Editing a nanobody against a viral RuvC

The target was a viral Holliday junction resolvase, RuvC: MKLISVDQSTSHCAVIFWQDDKPVDKKLIRTGSTHSKTKSKNVNYFPIITQQIDFVCDKLCEYVEEFQPEYFVLESPAMGAFGDAKATLLTLFRAINETLVEKTYLTKYQISSYTPTSVKAFARDYLPEEERLVNNKKRKMEKKDMVRACELTEYGFLEGLTLTTGKADYADAYFIGLKFIKDKQ

The starting binder was a 124-residue nanobody: QVQLVESGGGLVQAGGSLRLSCAASGRISSDFTMGWFRQAPGKEREFVAAIRLDNGRTYYADSVKGRFTISRDNAKNTVYLQMNSLKPEDTAVYYCAASVLGFPPKNTDIVEYWGQGTQVTVSS

A model of the two together, with the target as the first chain:
Amino acid sequence: MKLISVDQSTSHCAVIFWQDDKPVDKKLIRTGSTHSKTKSKNVNYFPIITQQIDFVCDKLCEYVEEFQPEYFVLESPAMGAFGDAKATLLTLFRAINETLVEKTYLTKYQISSYTPTSVKAFARDYLPEEERLVNNKKRKMEKKDMVRACELTEYGFLEGLTLTTGKADYADAYFIGLKFIKDKQ
Amino acid sequence: QVQLVESGGGLVQAGGSLRLSCAASGRISSDFTMGWFRQAPGKEREFVAAIRLDNGRTYYADSVKGRFTISRDNAKNTVYLQMNSLKPEDTAVYYCAASVLGFPPKNTDIVEYWGQGTQVTVSS
Repeated sequence: MKLISVDQSTSHCAVIFWQDDKPVDKKLIRTGSTHSKTKSKNVNYFPIITQQIDFVCDKLCEYVEEFQPEYFVLESPAMGAFGDAKATLLTLFRAINETLVEKTYLTKYQISSYTPTSVKAFARDYLPEEERLVNNKKRKMEKKDMVRACELTEYGFLEGLTLTTGKADYADAYFIGLKFIKDKQ
Repeated sequence: QVQLVESGGGLVQAGGSLRLSCAASGRISSDFTMGWFRQAPGKEREFVAAIRLDNGRTYYADSVKGRFTISRDNAKNTVYLQMNSLKPEDTAVYYCAASVLGFPPKNTDIVEYWGQGTQVTVSS
């Protein structure tokens, strides 16, 4: 089974490519505002947010056409997000779903999503048993815990990455994909 | 249950044309993708063309682009493959395919329903 899993955002969109239940490649899509005072060669800059969203969607369509996954899985917007950040996440989520169906061979039956809470709960079970509880309560999974769970489960996958080069974003995308694989079984 | 019945295969000279039909019956809806795969002797079944029944968007293998045209008649639940400028390498059994999952160009694992196939033979 070929799968693409995504932890999407406009600035740090982590993409993992899966073949036969194994990650075989990963890519990070970076966008930013042309109004930013500092620029990086690894970032694609646009004057408005809708152009950043369009670029992310276009790159994802390009990856779908090149890799030809049978399924595509992404993160759904979290309940409780507020303000402009929530609006942007909702807009990006809808834009990805609509664009993939409109511009690629994928149908709505090939695109799935999980909430951040459900992915974190899933990933907790990949920590050592003694680390799953804190003070007799389920561990609140944070970036460091997601990274540790990923390192223990997929040895070497995050090697050479730092938090600033997308290590945590890739860890989240990894568990989004792995959850889909296990739910399909 | 969906049943697919192909027709229109036969023998044709190189440079000629054929039109294949695939009639679908049973619980088919506009959510389906329908299309054609082909299999030459000793080779794997390969994607030829597909059409989405909901929006009419079409997809073609590179080997048939510009020569083959897929079309639909949703009222009859039928898809057609117009094959022009036929070559000896187009000789194969052509299978109609249907699924609510869109076909990647090369992947057969997501096809839910297959027809029995119709032979197309292109003589040089």

The site comprised the target's Val101 to Gln110, where a loop links two helical stretches, together with Glu65, Phe67 to Tyr71, and Lys2. The nanobody met it with all three CDR loops. Residues are numbered sequentially along each chain, not by an antibody scheme.

Every structure and every gain, loss or tie described here was computed, not measured. Each mutant was compared with the baseline, the best design up to that point.

Mutant 1. With leucine in place of Pro104 and asparagine in place of Ile110, predicted binding was sharply down. These CDR3 residues had rested against the target's Tyr105 and Glu70, respectively. The mutant had no reliable pose, and neither edit could be blamed individually.

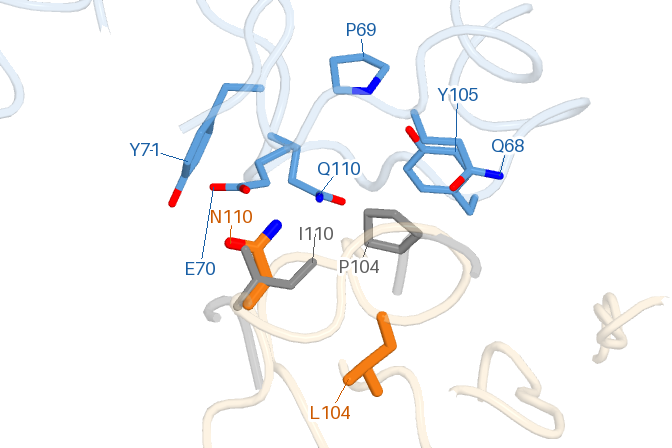
Leu104 and Asn110 laid onto the baseline pose near the target's Tyr105 and Glu70, with old side chains gray, new ones orange and target residues blue. Here and below, any dashes link polar atoms that lie close in one sampled model; the text follows the consensus of the predictions, so the two can differ.

Mutant 2. With arginine in place of Pro105 in CDR3, modelled binding appeared unaffected. Arginine kept proline's contact with the target's Gln68 and added hydrogen bonds and a salt bridge to Glu65. The cost of ordering a flexible side chain may have offset these gains, and the baseline stood.

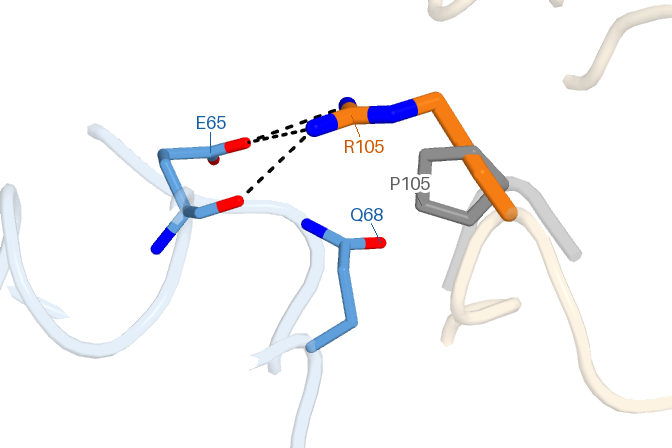
Arginine in place of Pro105, with the target's Glu65 and Gln68.

Mutant 3. Tyrosine in place of Arg57, with tryptophan in place of Pro104, was predicted to be highly detrimental. Arg57 in CDR2 had hydrogen-bonded to the backbone of the target's Lys103, while Pro104 lay against its Tyr105. No dependable pose emerged, and either bulky ring could have been responsible.

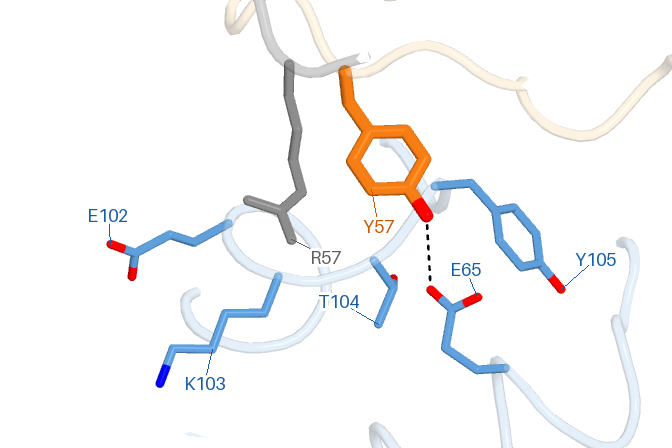
Tyrosine in place of Arg57, near the target's Glu102, Lys103 and Thr104.

Mutant 4. For tyrosine in place of Gly102, the prediction was a steep drop in binding. This CDR3 glycine had made a backbone hydrogen bond to the target's Gln110, and the mutant could not be placed with confidence. The close approach may need glycine's small size or backbone freedom.

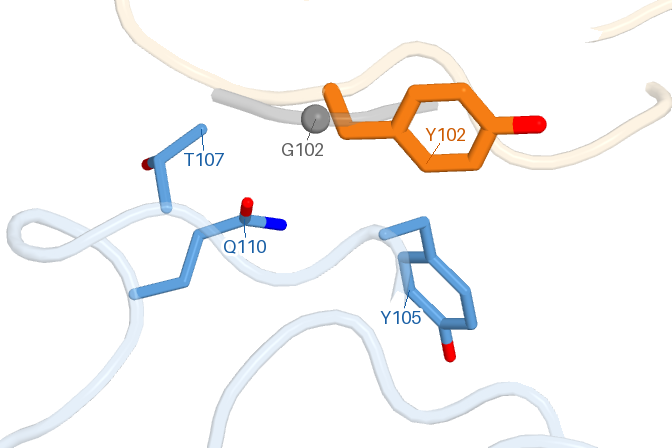
Tyrosine in place of Gly102, near the target's Tyr105, Thr107 and Gln110.

Mutant 5. With serine in place of Asn107 and proline in place of Ile110, computed binding appeared diminished. Proline still touched the target's Glu70, but the shorter serine lost asparagine's hydrogen bond and packing there. That loss was a plausible cause, though the edits were not separated.

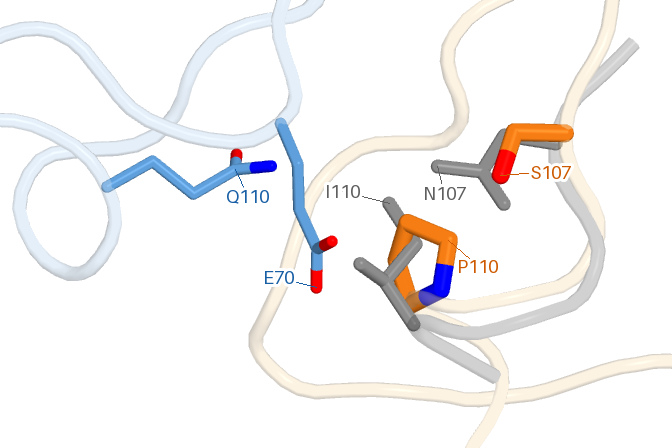
Serine at 107 and proline at 110, with the target's Glu70 and Gln110.

Mutant 6. Lysine in place of Arg57 was predicted to be neutral. Arginine's hydrogen bond to the target's Lys103 backbone disappeared, and lysine only grazed Glu102 and Lys103. That bond seemed dispensable, but the baseline kept arginine.

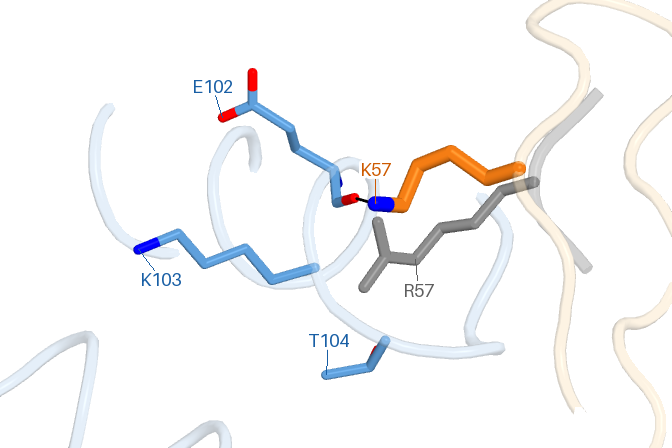
Lysine in place of Arg57, beside the target's Glu102, Lys103 and Thr104.

Mutant 7. With lysine in place of Arg52 and arginine in place of Pro105, predicted binding was up. In CDR2, Arg52 had hydrogen-bonded to the backbone of the target's Val101 and Leu106. Lysine gave up packing on Thr107 but also reached the Thr104 backbone, its compact charged tip probably suiting the carbonyl oxygens at this helix end. Arg105 again paired with the target's Glu65. Since that edit alone had been neutral, the gain likely came from lysine or the combination. Both entered the baseline.

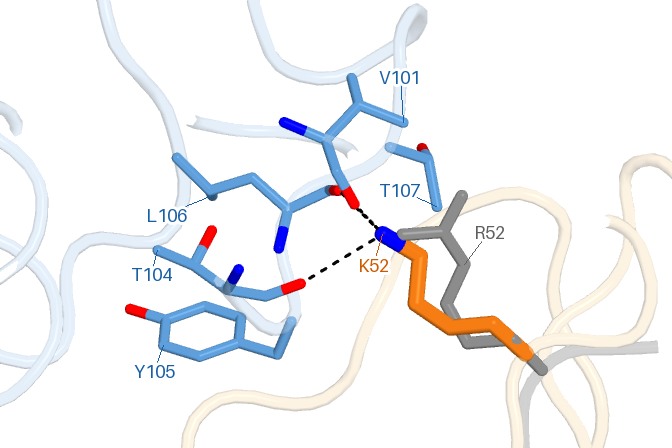
Lysine in place of Arg52, among the target's Val101, Thr104 and Leu106.

Mutant 8. With isoleucine in place of Tyr59 in CDR2, modelled binding appeared weaker. Both side chains lay against the target's Tyr105, and the binder's Lys52 and Arg57 even gained packing. The contacts did not explain the decline, though a flat ring may cover Tyr105 better.

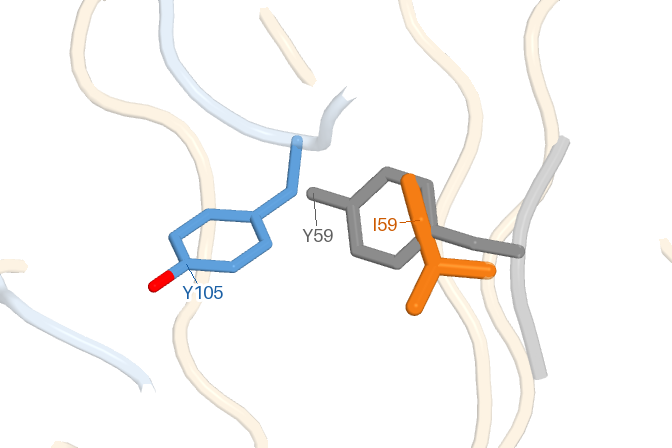
Isoleucine in place of Tyr59, beside the target's Tyr105.

Mutant 9. Histidine in place of Ile110 was expected to be detrimental to binding. It kept isoleucine's contact with the target's Glu70, added a hydrogen bond there and touched Tyr71. However, the binder's Pro104 lost its packing on Gln68, and Asn107 its packing on Glu70, suggesting that the ring unsettled CDR3.

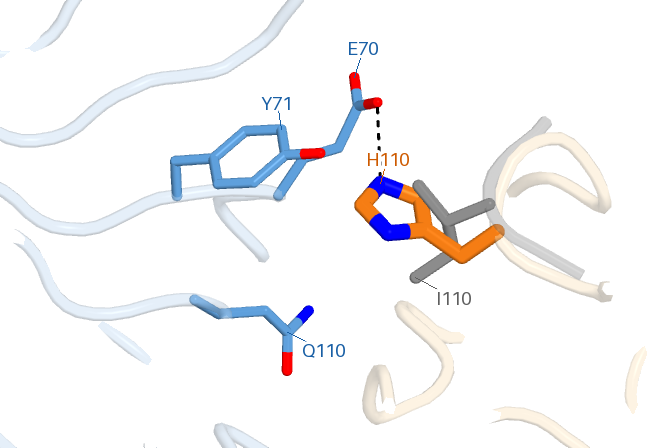
Histidine in place of Ile110, with the target's Glu70, Tyr71 and Gln110.

Mutant 10. For tyrosine in place of Asp54 and valine in place of Phe103, the computed call was much weaker binding. Asp54 in CDR2 had made no lasting contact, and Phe103 in CDR3 only brushed the target's Tyr105, yet no trustworthy pose remained. The contacts offered little explanation; either residue might have supported its loop's shape.

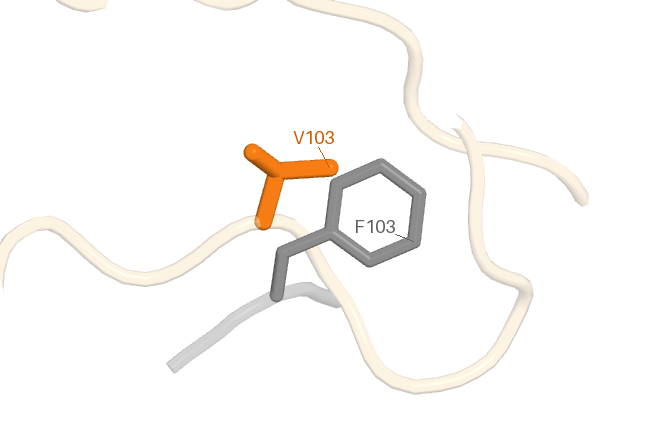
Valine in place of Phe103, with no target residue close enough to draw.

Mutant 11. With alanine in place of Lys52 and asparagine in place of Leu101, predicted binding appeared greatly diminished. Alanine could not supply lysine's hydrogen bonds to the target backbone, and polar asparagine replaced a leucine nestled against the target's Tyr109 and Gln110. Either change might explain the lack of a convincing pose.

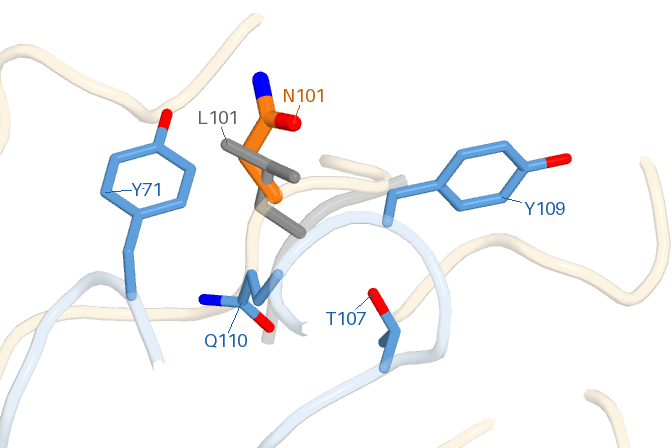
Asparagine in place of Leu101, laid onto the baseline pose near the target's Tyr109 and Gln110.

Mutant 12. Glycine in place of Lys52 was predicted to be severely detrimental. This lone edit removed the side chain that bonded to the target's Val101, Thr104 and Leu106, and left no reliable pose. Lys52 looked like an anchor, though glycine may also have loosened CDR2.

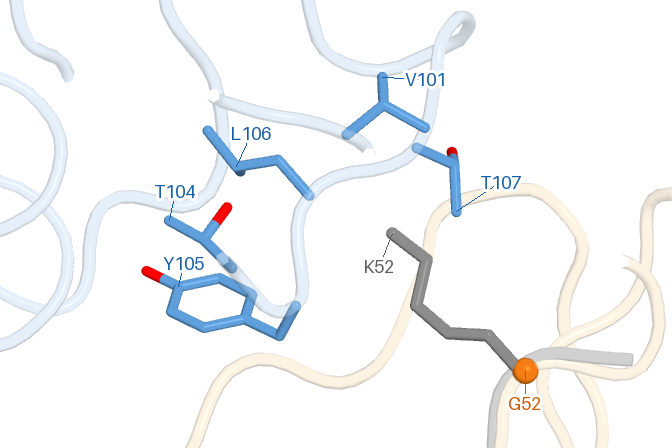
Glycine in place of Lys52, laid onto the baseline pose near the target's Val101, Thr104 and Leu106.

Mutant 13. With glycine in place of Asp31, computed binding was far down. In the baseline, this CDR1 aspartate formed a salt bridge with the target's Lys108, and both hydrogen-bonded to and pressed against its Tyr109. Glycine held no stable contact, so the carboxylate probably secured this edge of the site.

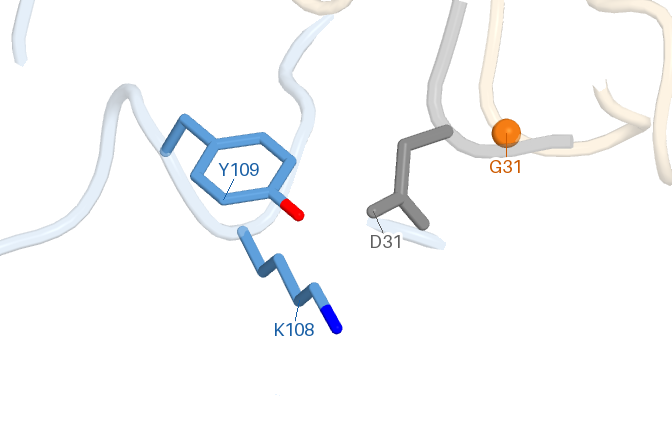
Glycine in place of Asp31, near the target's Lys108 and Tyr109.

Mutant 14. With histidine in place of Asn55 and phenylalanine in place of Ile110, modelled binding appeared much weaker. Position 55 in CDR2 still only skimmed the target's Val101 and Glu102, and position 110 still met Glu70. Despite new CDR2 contacts with the target's Tyr105, the binder's Pro104 and Asn107 lost the same packing as in mutant 9. That cast suspicion on the ring at 110 without clearing His55.

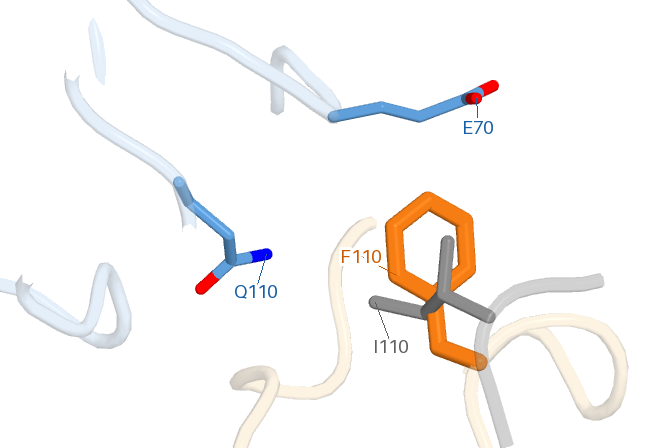
Phenylalanine in place of Ile110, with the target's Glu70 and Gln110.

Mutant 15. Aspartate in place of Lys106, with proline in place of Ile110, was predicted to be beneficial. Lys106 in CDR3 had lacked a steady partner, whereas aspartate formed a salt bridge with the target's Lys2 and packed against Gln68. Proline stayed on the target's Glu70, although the binder's Pro104 and Asn107 lost their contacts with it. The charge reversal was a plausible source of the gain, but was not tested alone. Both edits joined the baseline.

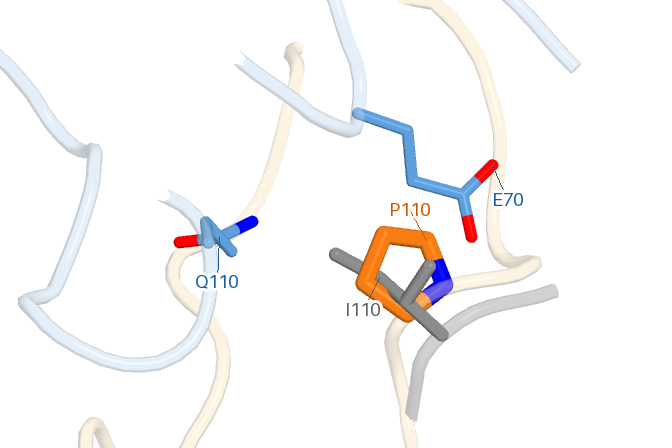
Proline in place of Ile110, with the target's Glu70 and Gln110.

Mutant 16. For glycine in place of Tyr59 and arginine in place of Pro104, predicted binding was heavily down. Both original residues had leaned on the target's Tyr105, with Tyr59 also bonding to the Thr104 backbone and Pro104 touching Gln68. No credible pose survived, perhaps because Tyr105 lost both partners together.

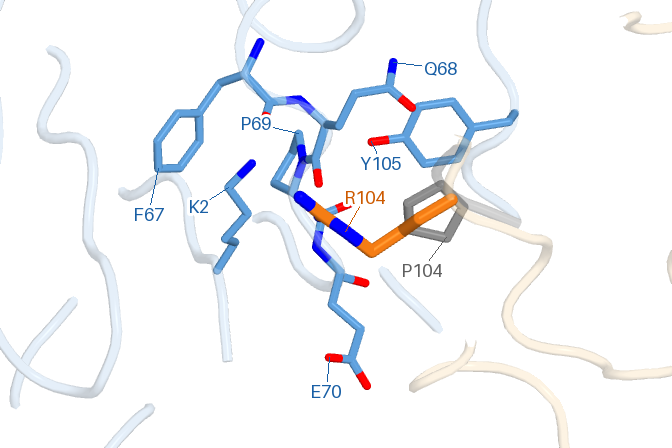
Arginine in place of Pro104, laid onto the baseline pose near the target's Gln68, Glu70 and Tyr105.

Mutant 17. With serine in place of Asp109 in CDR3, computed binding appeared enhanced. Aspartate had sat close to the target's Glu70, negative charge against negative charge. Serine hydrogen-bonded to it instead, probably turning repulsion into attraction. Meanwhile, the binder's Arg57 gained packing on the target's Thr104 as Tyr59 let go of it. Serine was carried forward.

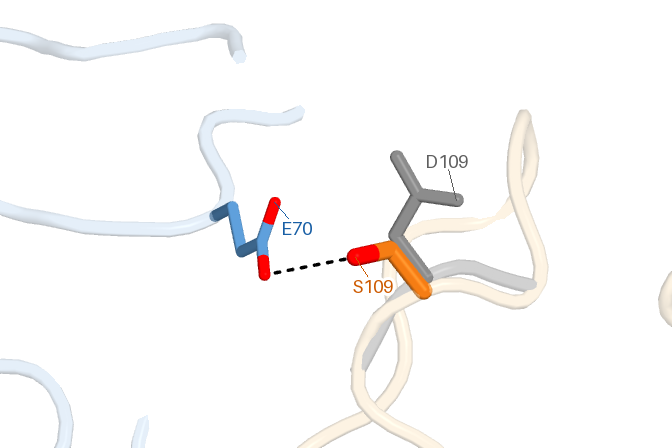
Serine in place of Asp109, beside the target's Glu70.

Mutant 18. Tyrosine in place of Lys52 was expected to be strongly detrimental. Lysine had bonded to the target's Val101, Thr104 and Leu106 backbone and lain against Tyr105, whereas the mutant found no dependable pose. A rigid, uncharged ring apparently could not stand in for a slender, positive side chain.

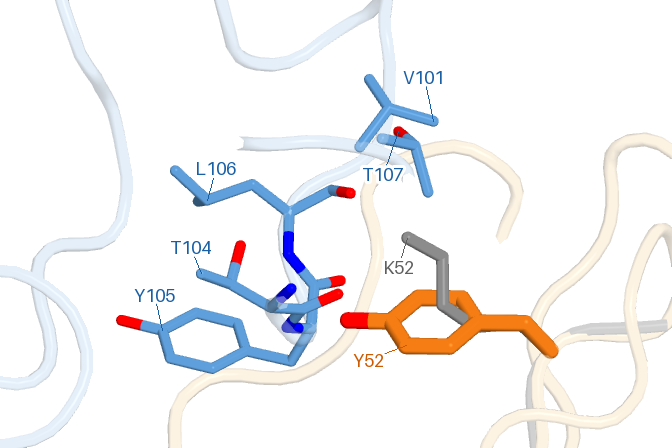
Tyrosine in place of Lys52, laid onto the baseline pose near the target's Val101, Thr104, Tyr105 and Leu106.

Mutant 17 was the best design overall, carrying Lys52, Arg105, Asp106, Ser109 and Pro110. It had a confidently modelled interface and was predicted to bind far better than the starting nanobody.

Its sequence was: QVQLVESGGGLVQAGGSLRLSCAASGRISSDFTMGWFRQAPGKEREFVAAIKLDNGRTYYADSVKGRFTISRDNAKNTVYLQMNSLKPEDTAVYYCAASVLGFPRDNTSPVEYWGQGTQVTVSS

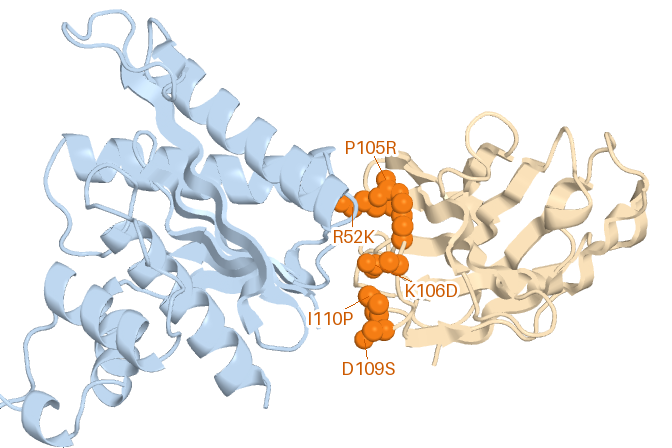
The final complex, with the target pale blue, the binder pale orange and the side chains that differ from the start as orange spheres.

For this target, the predictions favored a long, positive side chain at binder position 52, with lysine in the best design, addressing the backbone of the target's Val101, Thr104 and Leu106. They favored aspartate at 31 by the target's Lys108 and Tyr109, glycine at 102 by its Gln110, and tyrosine at 59 against its Tyr105. The binder's Leu101 and Pro104 also looked worth keeping, though they were only changed alongside other residues.

Around that core, the predictions favored compatible charges: aspartate at 106 facing the target's Lys2, and neutral serine at 109 facing its Glu70. Arginine at 105 was tolerated beside the target's Glu65, position 57 accepted arginine or lysine, and position 110 did best with a compact, nonpolar residue. The things to avoid were aromatic rings at 52, 102 and 110, glycine at 31 or 52, and a negative charge next to the target's Glu70.